# Reshaping a minibinder against Klebsiella TolA

The target is the C-terminal region of a Klebsiella TolA family protein, associated with cell envelope integrity. Its binding site combines the face of a long helix with the exposed edge of a neighboring β-strand.

Target sequence: SDQSPQANVSRYLTQVQRAIFAKIDQPASWQGQKCSVRLTLQRDGTVHNPAVESGDPALCAAVMSALNEAKIPPAPDEKTYQTSSHVVLDFR

Starting binder, 90 residues: MKLKKKKKADFFFAFYYNEETHEYYLYIYDFFFNLLYFYEGDDGGGEDDLEEFAEEYVKENPHYDYMFFKVRFENNPYAYYFHIFFYVVD

Computed backbone of the complex, before any changes:
């Protein structure tokens, strides 16, 4: 159902994905490259302590820049925030 | 509206998978994040099946390209969301 806790997390993480993607330059040029970044999302959508875990240095620089510029919305509820706050994001 | 067209998807695919329970859910959203489609299964393909789907989808829909995002959780190493972001290209 679209009202379950999993659905709320799914919708929020999709919004997060769009906000970050909006700030990635030339995503099609990264074919075959990967980047993994660890971060903490705050309740208000602010990104704390983003750190590259692994990946192509150029792609990761673009991802880190996008994370700095992204306009990530606040989590819609406390449960979604707690579920999605401590994450590793893999980009490819 | 060219910037919106290049950076705006008509819909989003989000896939939840739990490696421990083998549950998976597929969510399809419109641009406003309204849920358009929901599927629940207990026989999950993996990330590779979703990548194959995305590749086949853009072959059949050449005005789209895609990017993958995977979200792993520090507090639940068996679950992840795998996101396919389809967007319009020139």
């Amino acid at each position: 159902s679209d009202q379950s806790p999993q659905a709320n997390v799914s919708r929020y993480l999709t919004q997060v994905q769009r906000a970050i993607f909006a700030k990635i330059d030339q995503p099609a040029s990264w074919q075959g490259q990967k980047c993994s970044v660890r971060l903490t999302l705050q309740r208000d959508g602010t990104v704390h302590n983003p750190a590259v875990e692994s990946g192509d240095p150029a792609l990761c620089a673009a991802v880190m820049s996008a994370l700095n510029e992204a306009k990530i919305p606040p989590a819609p509820d406390e449960k979604t925030y707690q579920t999605s706050s401590h994450v590793v994001l893999d980009f490819r | 509206m060219k910037l919106k067209k290049k950076k705006k998807a008509d819909f989003f695919f989000a896939f939840y998978y739990n490696e421990e329970t083998h549950e998976y859910y597929l969510y399809i959203y419109d641009f406003f994040f309204n849920l358009l489609y929901f599927y629940e299964g207990d026989d999950g393909g993996g990330e590779d099946d979703l990548e194959e789907f995305a590749e086949e989808y853009v072959k059949e829909n050449p005005h789209y390209d895609y990017m993958f995002f995977k979200v792993r959780f520090e507090n639940n190493p068996y679950a992840y969301y795998f996101h396919i972001f389809f967007y319009v290209v020139d």

Every structure and binding outcome here is a computational prediction, and none comes from an assay. Each step makes substitutions in the best design so far, the incumbent, and is compared with it.

## Step 1: D48E

Binder Asp48, in the first helix, has no lasting contact with the target. No effect on affinity is expected from D48E, and the incumbent stays. Glutamate carries the same charge on a longer side chain, but it finds no steady partner either.

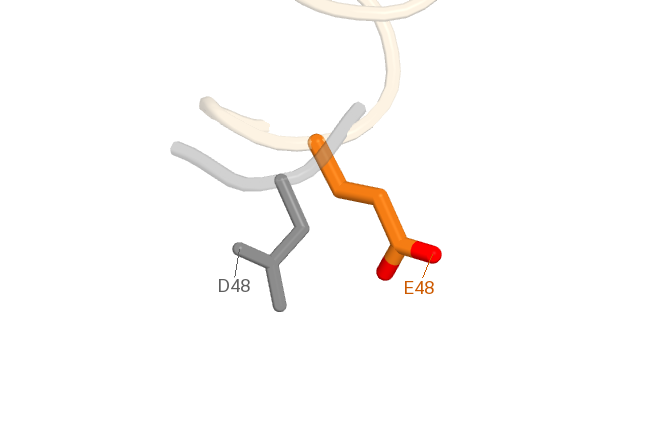
D48E, with the old side chain in gray and the new in orange; target residues, blue in close-ups, are too distant to appear here. Dashes in these pictures mark polar contacts in a single prediction; the text counts only contacts that most of the models share.

## Step 2: M67E

Binder Met67, on strand 4, rests against target Phe21. M67E is flagged as probably looser than the incumbent in the prediction, and is dropped.

Glutamate still touches Phe21, though a carboxylate is plausibly a poorer neighbor for an aromatic ring. Elsewhere, binder Arg72 gains a salt bridge to target Glu53, while binder Tyr29 loses its hydrogen bonds to target Ser10 and Arg11, so the cause may not be purely local.

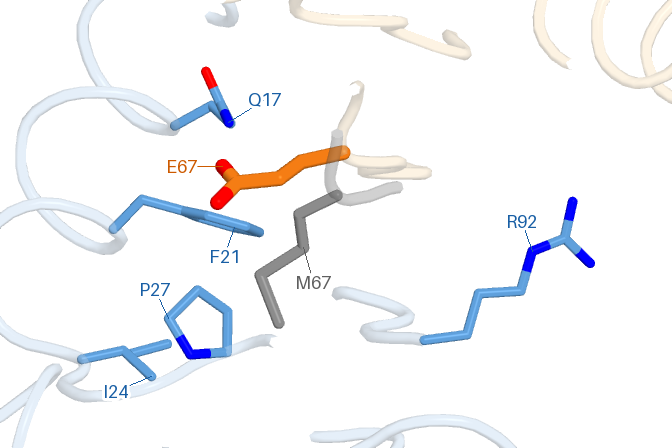
M67E beside target Gln17, Phe21, Ile24, Pro27 and Arg92.

## Step 3: F68Y

Binder Phe68, on strand 4, leans on target Arg92 and pairs with its backbone. With tyrosine here, the predicted outcome for binding is a decline, so phenylalanine stays.

Tyrosine preserves the local contacts, and its hydroxyl finds no target partner. Binder Tyr29 loses touch with target Thr14 and the bridge to target Glu53 appears, but these shifts do not clearly explain the result.

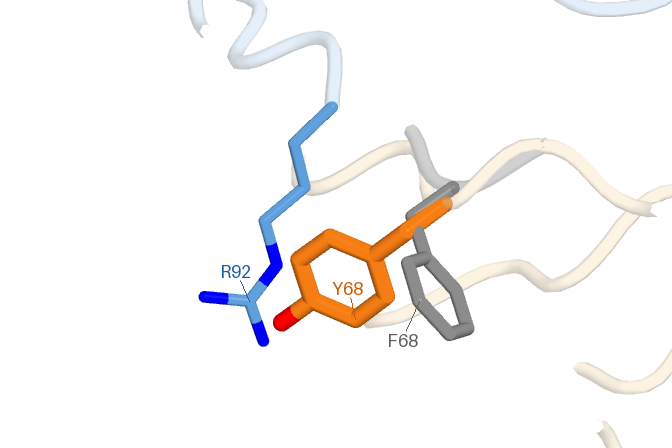
F68Y next to target Arg92.

## Step 4: D65E

Binder Asp65, early in strand 4, only grazes target Ala28. The computed affinity is essentially unmoved by D65E, which is not kept. Glutamate brushes target Gln31 instead, and binder Phe85 picks up target Thr14. The position seems too peripheral for the length of its acid to matter.

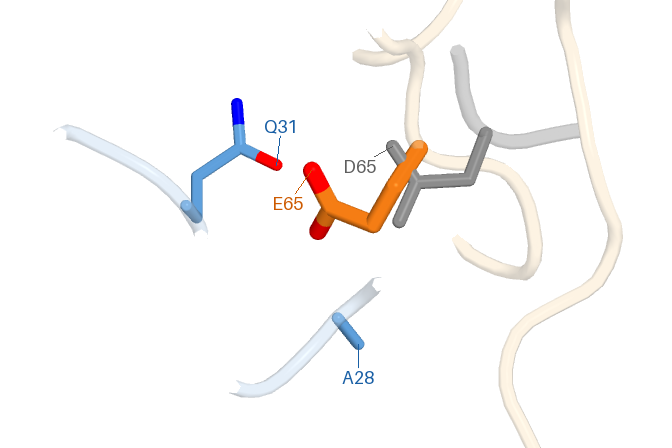
D65E near target Ala28 and Gln31.

## Step 5: V71F

Binder Val71, on strand 4, nestles among target Leu13, Val87 and Leu89, where helix meets strand. The prediction marks V71F as probably looser, and valine is retained.

The ring reaches the same hydrophobic residues. Binder Asn75 gains a hydrogen bond to the backbone of target Gln82, but binder Tyr29 loses its bonds to the target helix. Valine may already fill this space, so that extra bulk nudges the partners out of alignment.

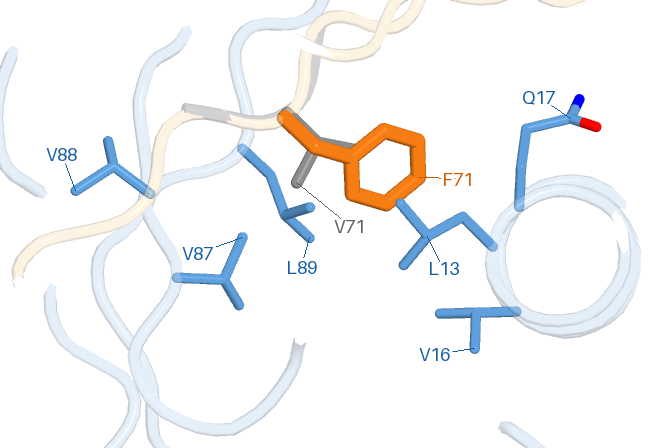
V71F among target residues including Leu13, Val16, Val87 and Leu89.

## Step 6: F31Y and F73M

Binder Phe31, in a loop, touches target Arg18 and bonds to it through the backbone. Binder Phe73, on strand 4, covers target Leu13, Thr83, Ser84 and Val87. With both substitutions, modelled binding declines, and neither is kept.

Tyrosine maintains the Arg18 contacts, whereas methionine holds only Thr83. Binder Tyr29 again loses its hydrogen bonds. Removing the broad ring at position 73 is the likelier cause, although the pair does not isolate it.

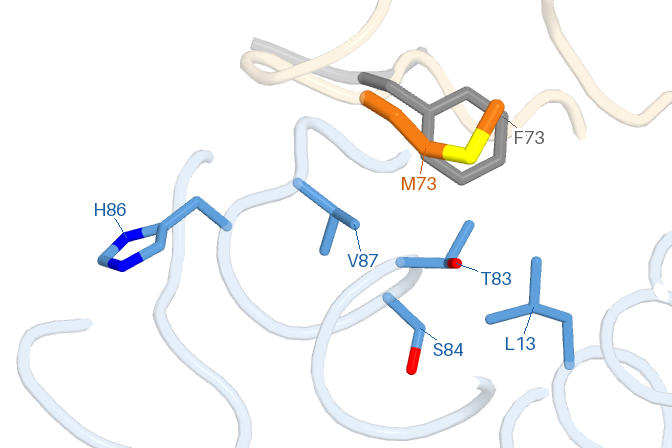
F73M with target Leu13, Thr83, Ser84, His86 and Val87.

## Step 7: F12E and K70Y

Binder Phe12, on strand 1, lies against target Thr14 and Arg18. Binder Lys70, on strand 4, touches target Asp90 and pairs with its backbone. The predicted effect on affinity is detrimental, so the incumbent stands.

Glutamate forms a salt bridge with Arg18, and tyrosine keeps Asp90 while adding a hydrogen bond to target Arg92. However, binder positions 12 and 29 both let go of Thr14. The new polar links may not repay the lost packing, or the removal of a positive charge beside Asp90.

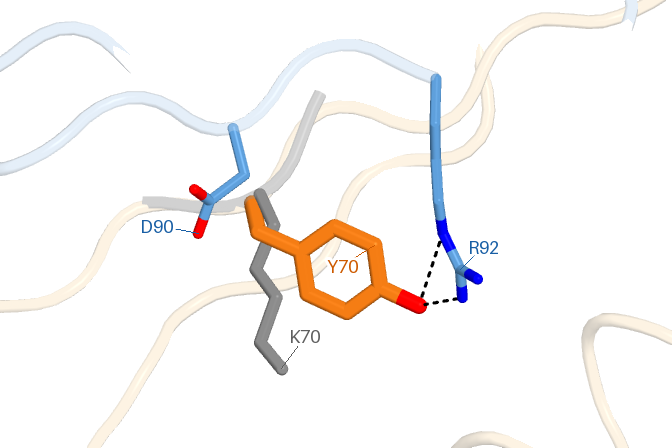
K70Y alongside target Asp90 and Arg92.

## Step 8: M67T and Y81F

Binder Met67 touches target Phe21. Binder Tyr81, on strand 5, lies across target Val9, Ser10 and Leu13 and hydrogen-bonds to the backbone of target Gln6. The pair is flagged as probably tighter in the prediction, and becomes the incumbent.

Threonine keeps the Phe21 contact, phenylalanine keeps the packing without the hydrogen bond, and binder Arg72 bridges to target Glu53. That bridge also appears in losing designs, so it is a weak explanation. Threonine's preference for strands could help, as could a less polar ring against the helix, but the credit cannot be divided.

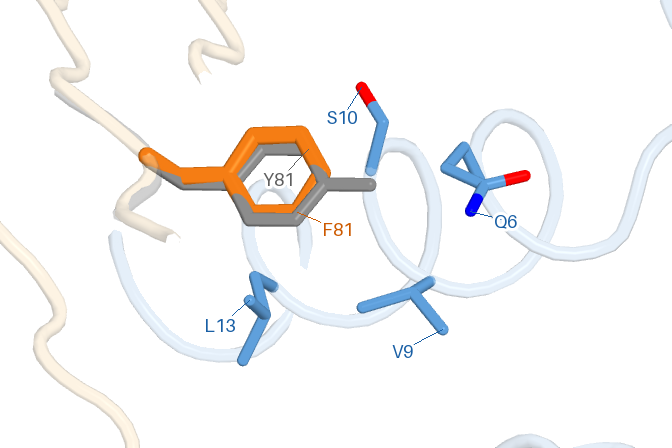
Y81F facing target Gln6, Val9, Ser10 and Leu13.

## Step 9: Y27F

In the incumbent, binder Tyr27 on strand 2 touches target Ala7 and Ser10 and hydrogen-bonds to the Ala7 backbone. Changing it to phenylalanine lowers predicted binding, so tyrosine stays.

The ring contacts survive and only the hydrogen bond disappears, which suggests that this hydroxyl is useful. The same swap belongs to a winning pair at position 81, so each tyrosine needs judging in its own surroundings.

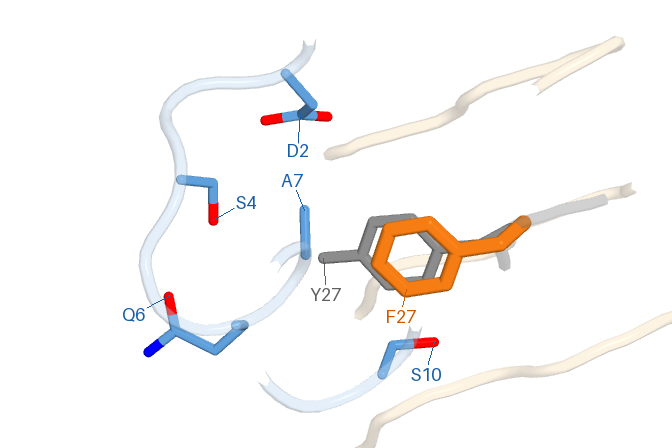
Y27F with target Asp2, Ser4, Gln6, Ala7 and Ser10.

## Step 10: K70Y and F82W

Binder Lys70 pairs with target Asp90, while binder Phe82, on strand 5, scarcely reaches target Arg92. The computed effect on affinity is strongly detrimental, and both substitutions are discarded.

Tyrosine retains the pairing, and tryptophan remains marginal to the interface. Binder Thr67 gains a bond to the Arg92 backbone, but binder Tyr27 and Tyr29 both lose target Ser10. The bulkier residues may shift the sheet against the helix. K70Y has now featured in two losing pairs, without being tested alone.

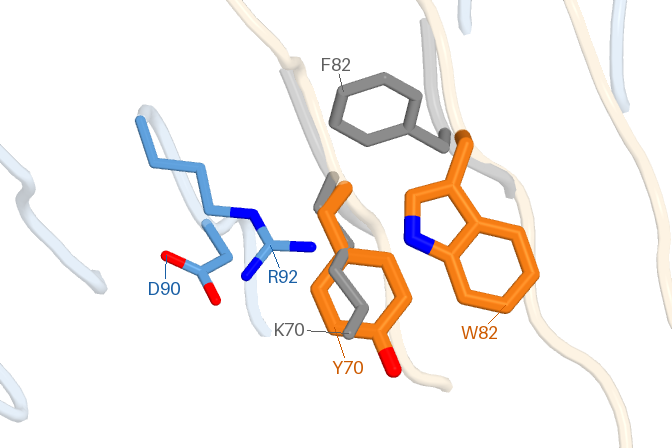
K70Y and F82W near target Asp90 and Arg92.

## Step 11: H83I

Binder His83, on strand 5, touches target Leu13 and Thr14 and hydrogen-bonds to the latter. The prediction marks H83I as probably tighter than the incumbent, and it is carried forward.

Isoleucine gives up the hydrogen bond but fits against target Leu13, Thr14 and Gln17. Binder Phe85 also reaches Gln17, and binder Tyr27 meets target Gln6. A branched hydrophobic residue that favors strands likely suits this helix face better than a polar ring.

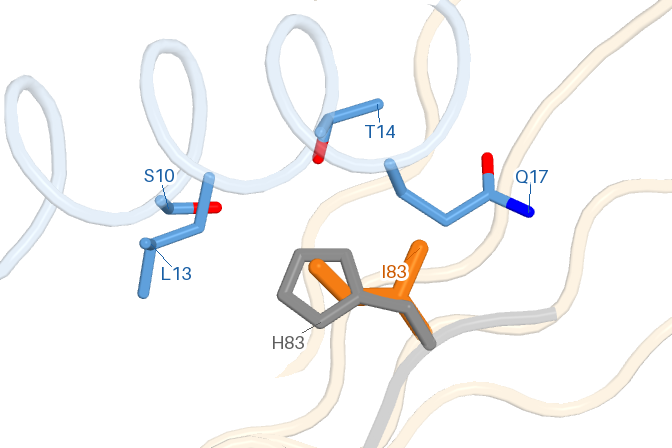
H83I against target Ser10, Leu13, Thr14 and Gln17.

## Step 12: T67E and Y78E

Binder Thr67 touches target Phe21, and binder Tyr78 sits in a loop with no persistent target contact. When both become glutamate, predicted binding shows no real change, and the incumbent stays.

Binder Glu67 still meets Phe21, Glu78 remains unengaged, and Ile83 loses target Thr14. Glutamate at position 67 was unfavorable in step 2, so its cost apparently depends on the residue it replaces or on the accompanying substitutions.

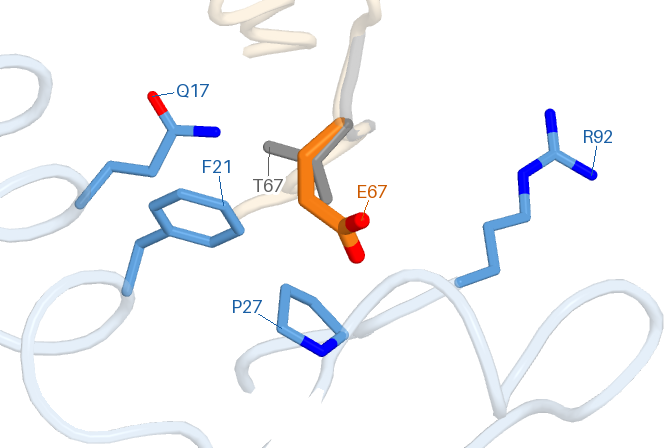
T67E beside target Gln17, Phe21, Pro27 and Arg92.

## Step 13: F81L

Binder Phe81 spans target Val9, Ser10 and Leu13. F81L has no expected effect on affinity and is not adopted.

Leucine holds Ser10 and Leu13, while binder Phe73 takes over Val9 and releases target Val87. A smaller hydrophobic residue seems adequate here, perhaps because a neighbor can compensate.

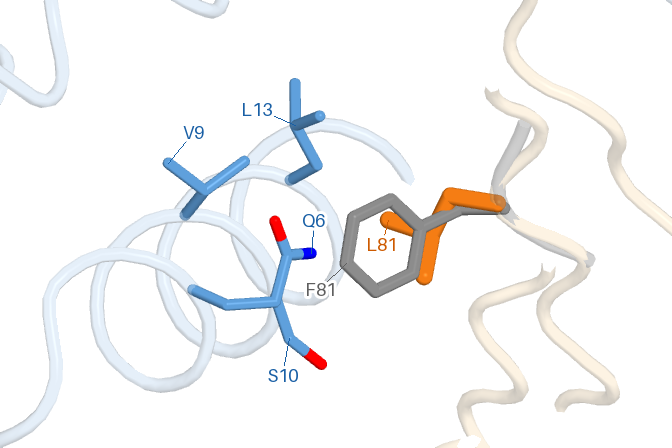
F81L with target Gln6, Val9, Ser10 and Leu13.

## Step 14: F12N and E51S

Binder Phe12 rests on target Thr14 and Arg18, and binder Glu51, in the first helix, forms a salt bridge with target Arg92. In modelled binding, the pair is probably indistinguishable from the incumbent, which is retained.

Asparagine keeps Thr14, unlike the earlier glutamate, and hydrogen-bonds to target Gln17 and Arg18. Serine replaces the salt bridge with a hydrogen bond. The gains and losses may roughly cancel.

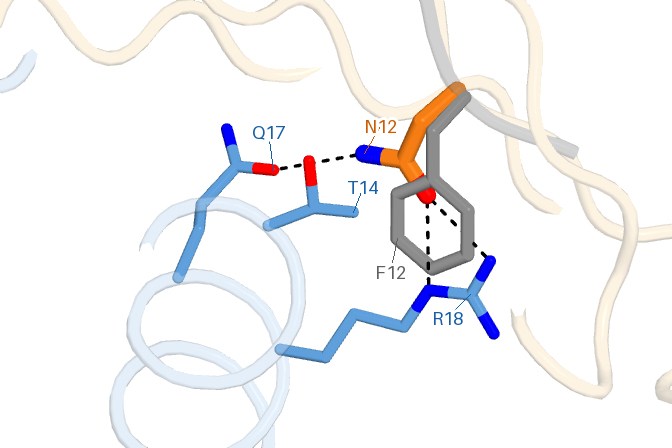
F12N near target Thr14, Gln17 and Arg18.

## Step 15: E74P and N75D

Binder Glu74, in the loop after strand 4, forms a salt bridge with target Arg38 and pairs with the backbone of target His86, a residue that binder Asn75 just brushes. With both replaced, predicted binding is about the same, and neither substitution is kept.

Proline, lacking both charge and an amide hydrogen, loses those bonds but lies against target His86, Val87 and Val88. Aspartate hydrogen-bonds to His86. These new contacts plausibly offset the old ones.

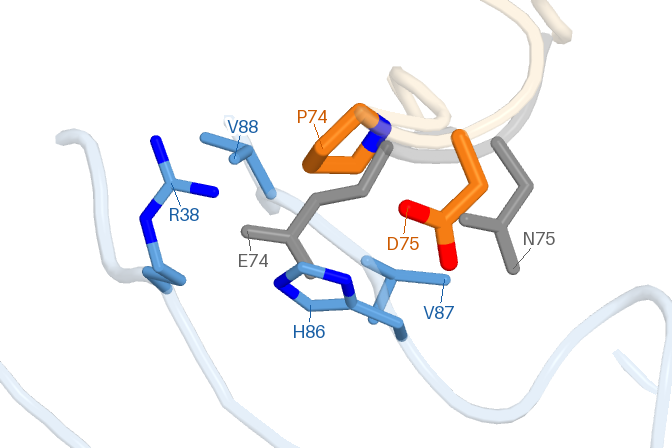
E74P and N75D with target Arg38, His86, Val87 and Val88.

## Step 16: N75D

Binder Asn75, with its glancing contact to target His86, is now replaced alone. No effect on affinity is expected, and the incumbent stays. Aspartate again bonds to His86, but competition from water may leave such a loop contact with little net value. This also suggests that E74P was roughly neutral.

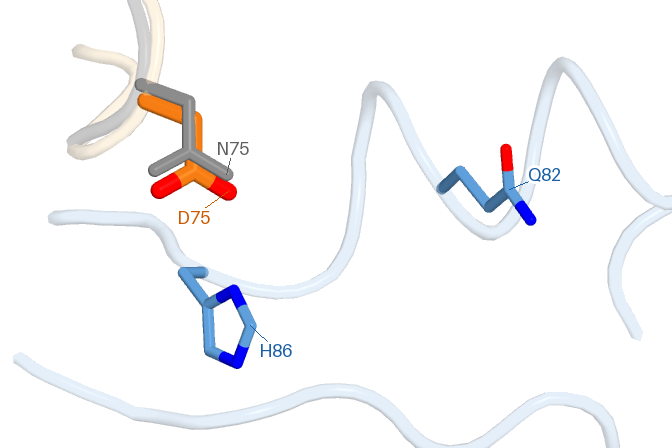
N75D beside target Gln82 and His86.

## The resulting design

The best design is the one from step 11, carrying M67T, Y81F and H83I. It is predicted to bind far better than the start, with a confidently modelled interface.

Final sequence: MKLKKKKKADFFFAFYYNEETHEYYLYIYDFFFNLLYFYEGDDGGGEDDLEEFAEEYVKENPHYDYTFFKVRFENNPYAYFFIIFFYVVD

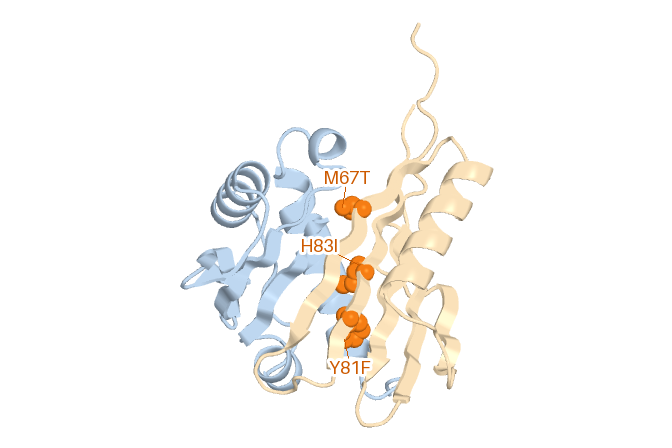
The final complex, with the target in pale blue, the binder in pale orange and the M67T, Y81F and H83I side chains as orange spheres.

## What this target wants from a binder

The predictions favor a binder that extends the target's sheet while covering its helix. Binder Phe68, Lys70 and Arg72 pair with the backbones of target Arg92, Asp90 and Val88. Complementary charges line this edge, although the salt bridges from binder Glu51 and Glu74 appear replaceable.

Around target Leu13, the favored side chains are hydrophobic and well fitted: a compact valine at binder position 71, a ring at 73, phenylalanine or leucine at 81, and isoleucine at 83. Binder Phe69, Phe85 and Tyr87 extend that cover toward target Ile20 and Phe21. Near the polar start of the target helix, the predictions favor keeping the hydrogen-bonding hydroxyls of binder Tyr27 and Tyr29.

They disfavor extra bulk at binder position 71, adding a hydroxyl at 68 and removing one at 27. Glutamate at 67 deserves caution, as do the pairs containing F73M or K70Y. Several weaker predicted binders gain polar contacts while loosening the hold of binder Tyr29 on the helix, so a new bond is best judged by what happens across the whole interface.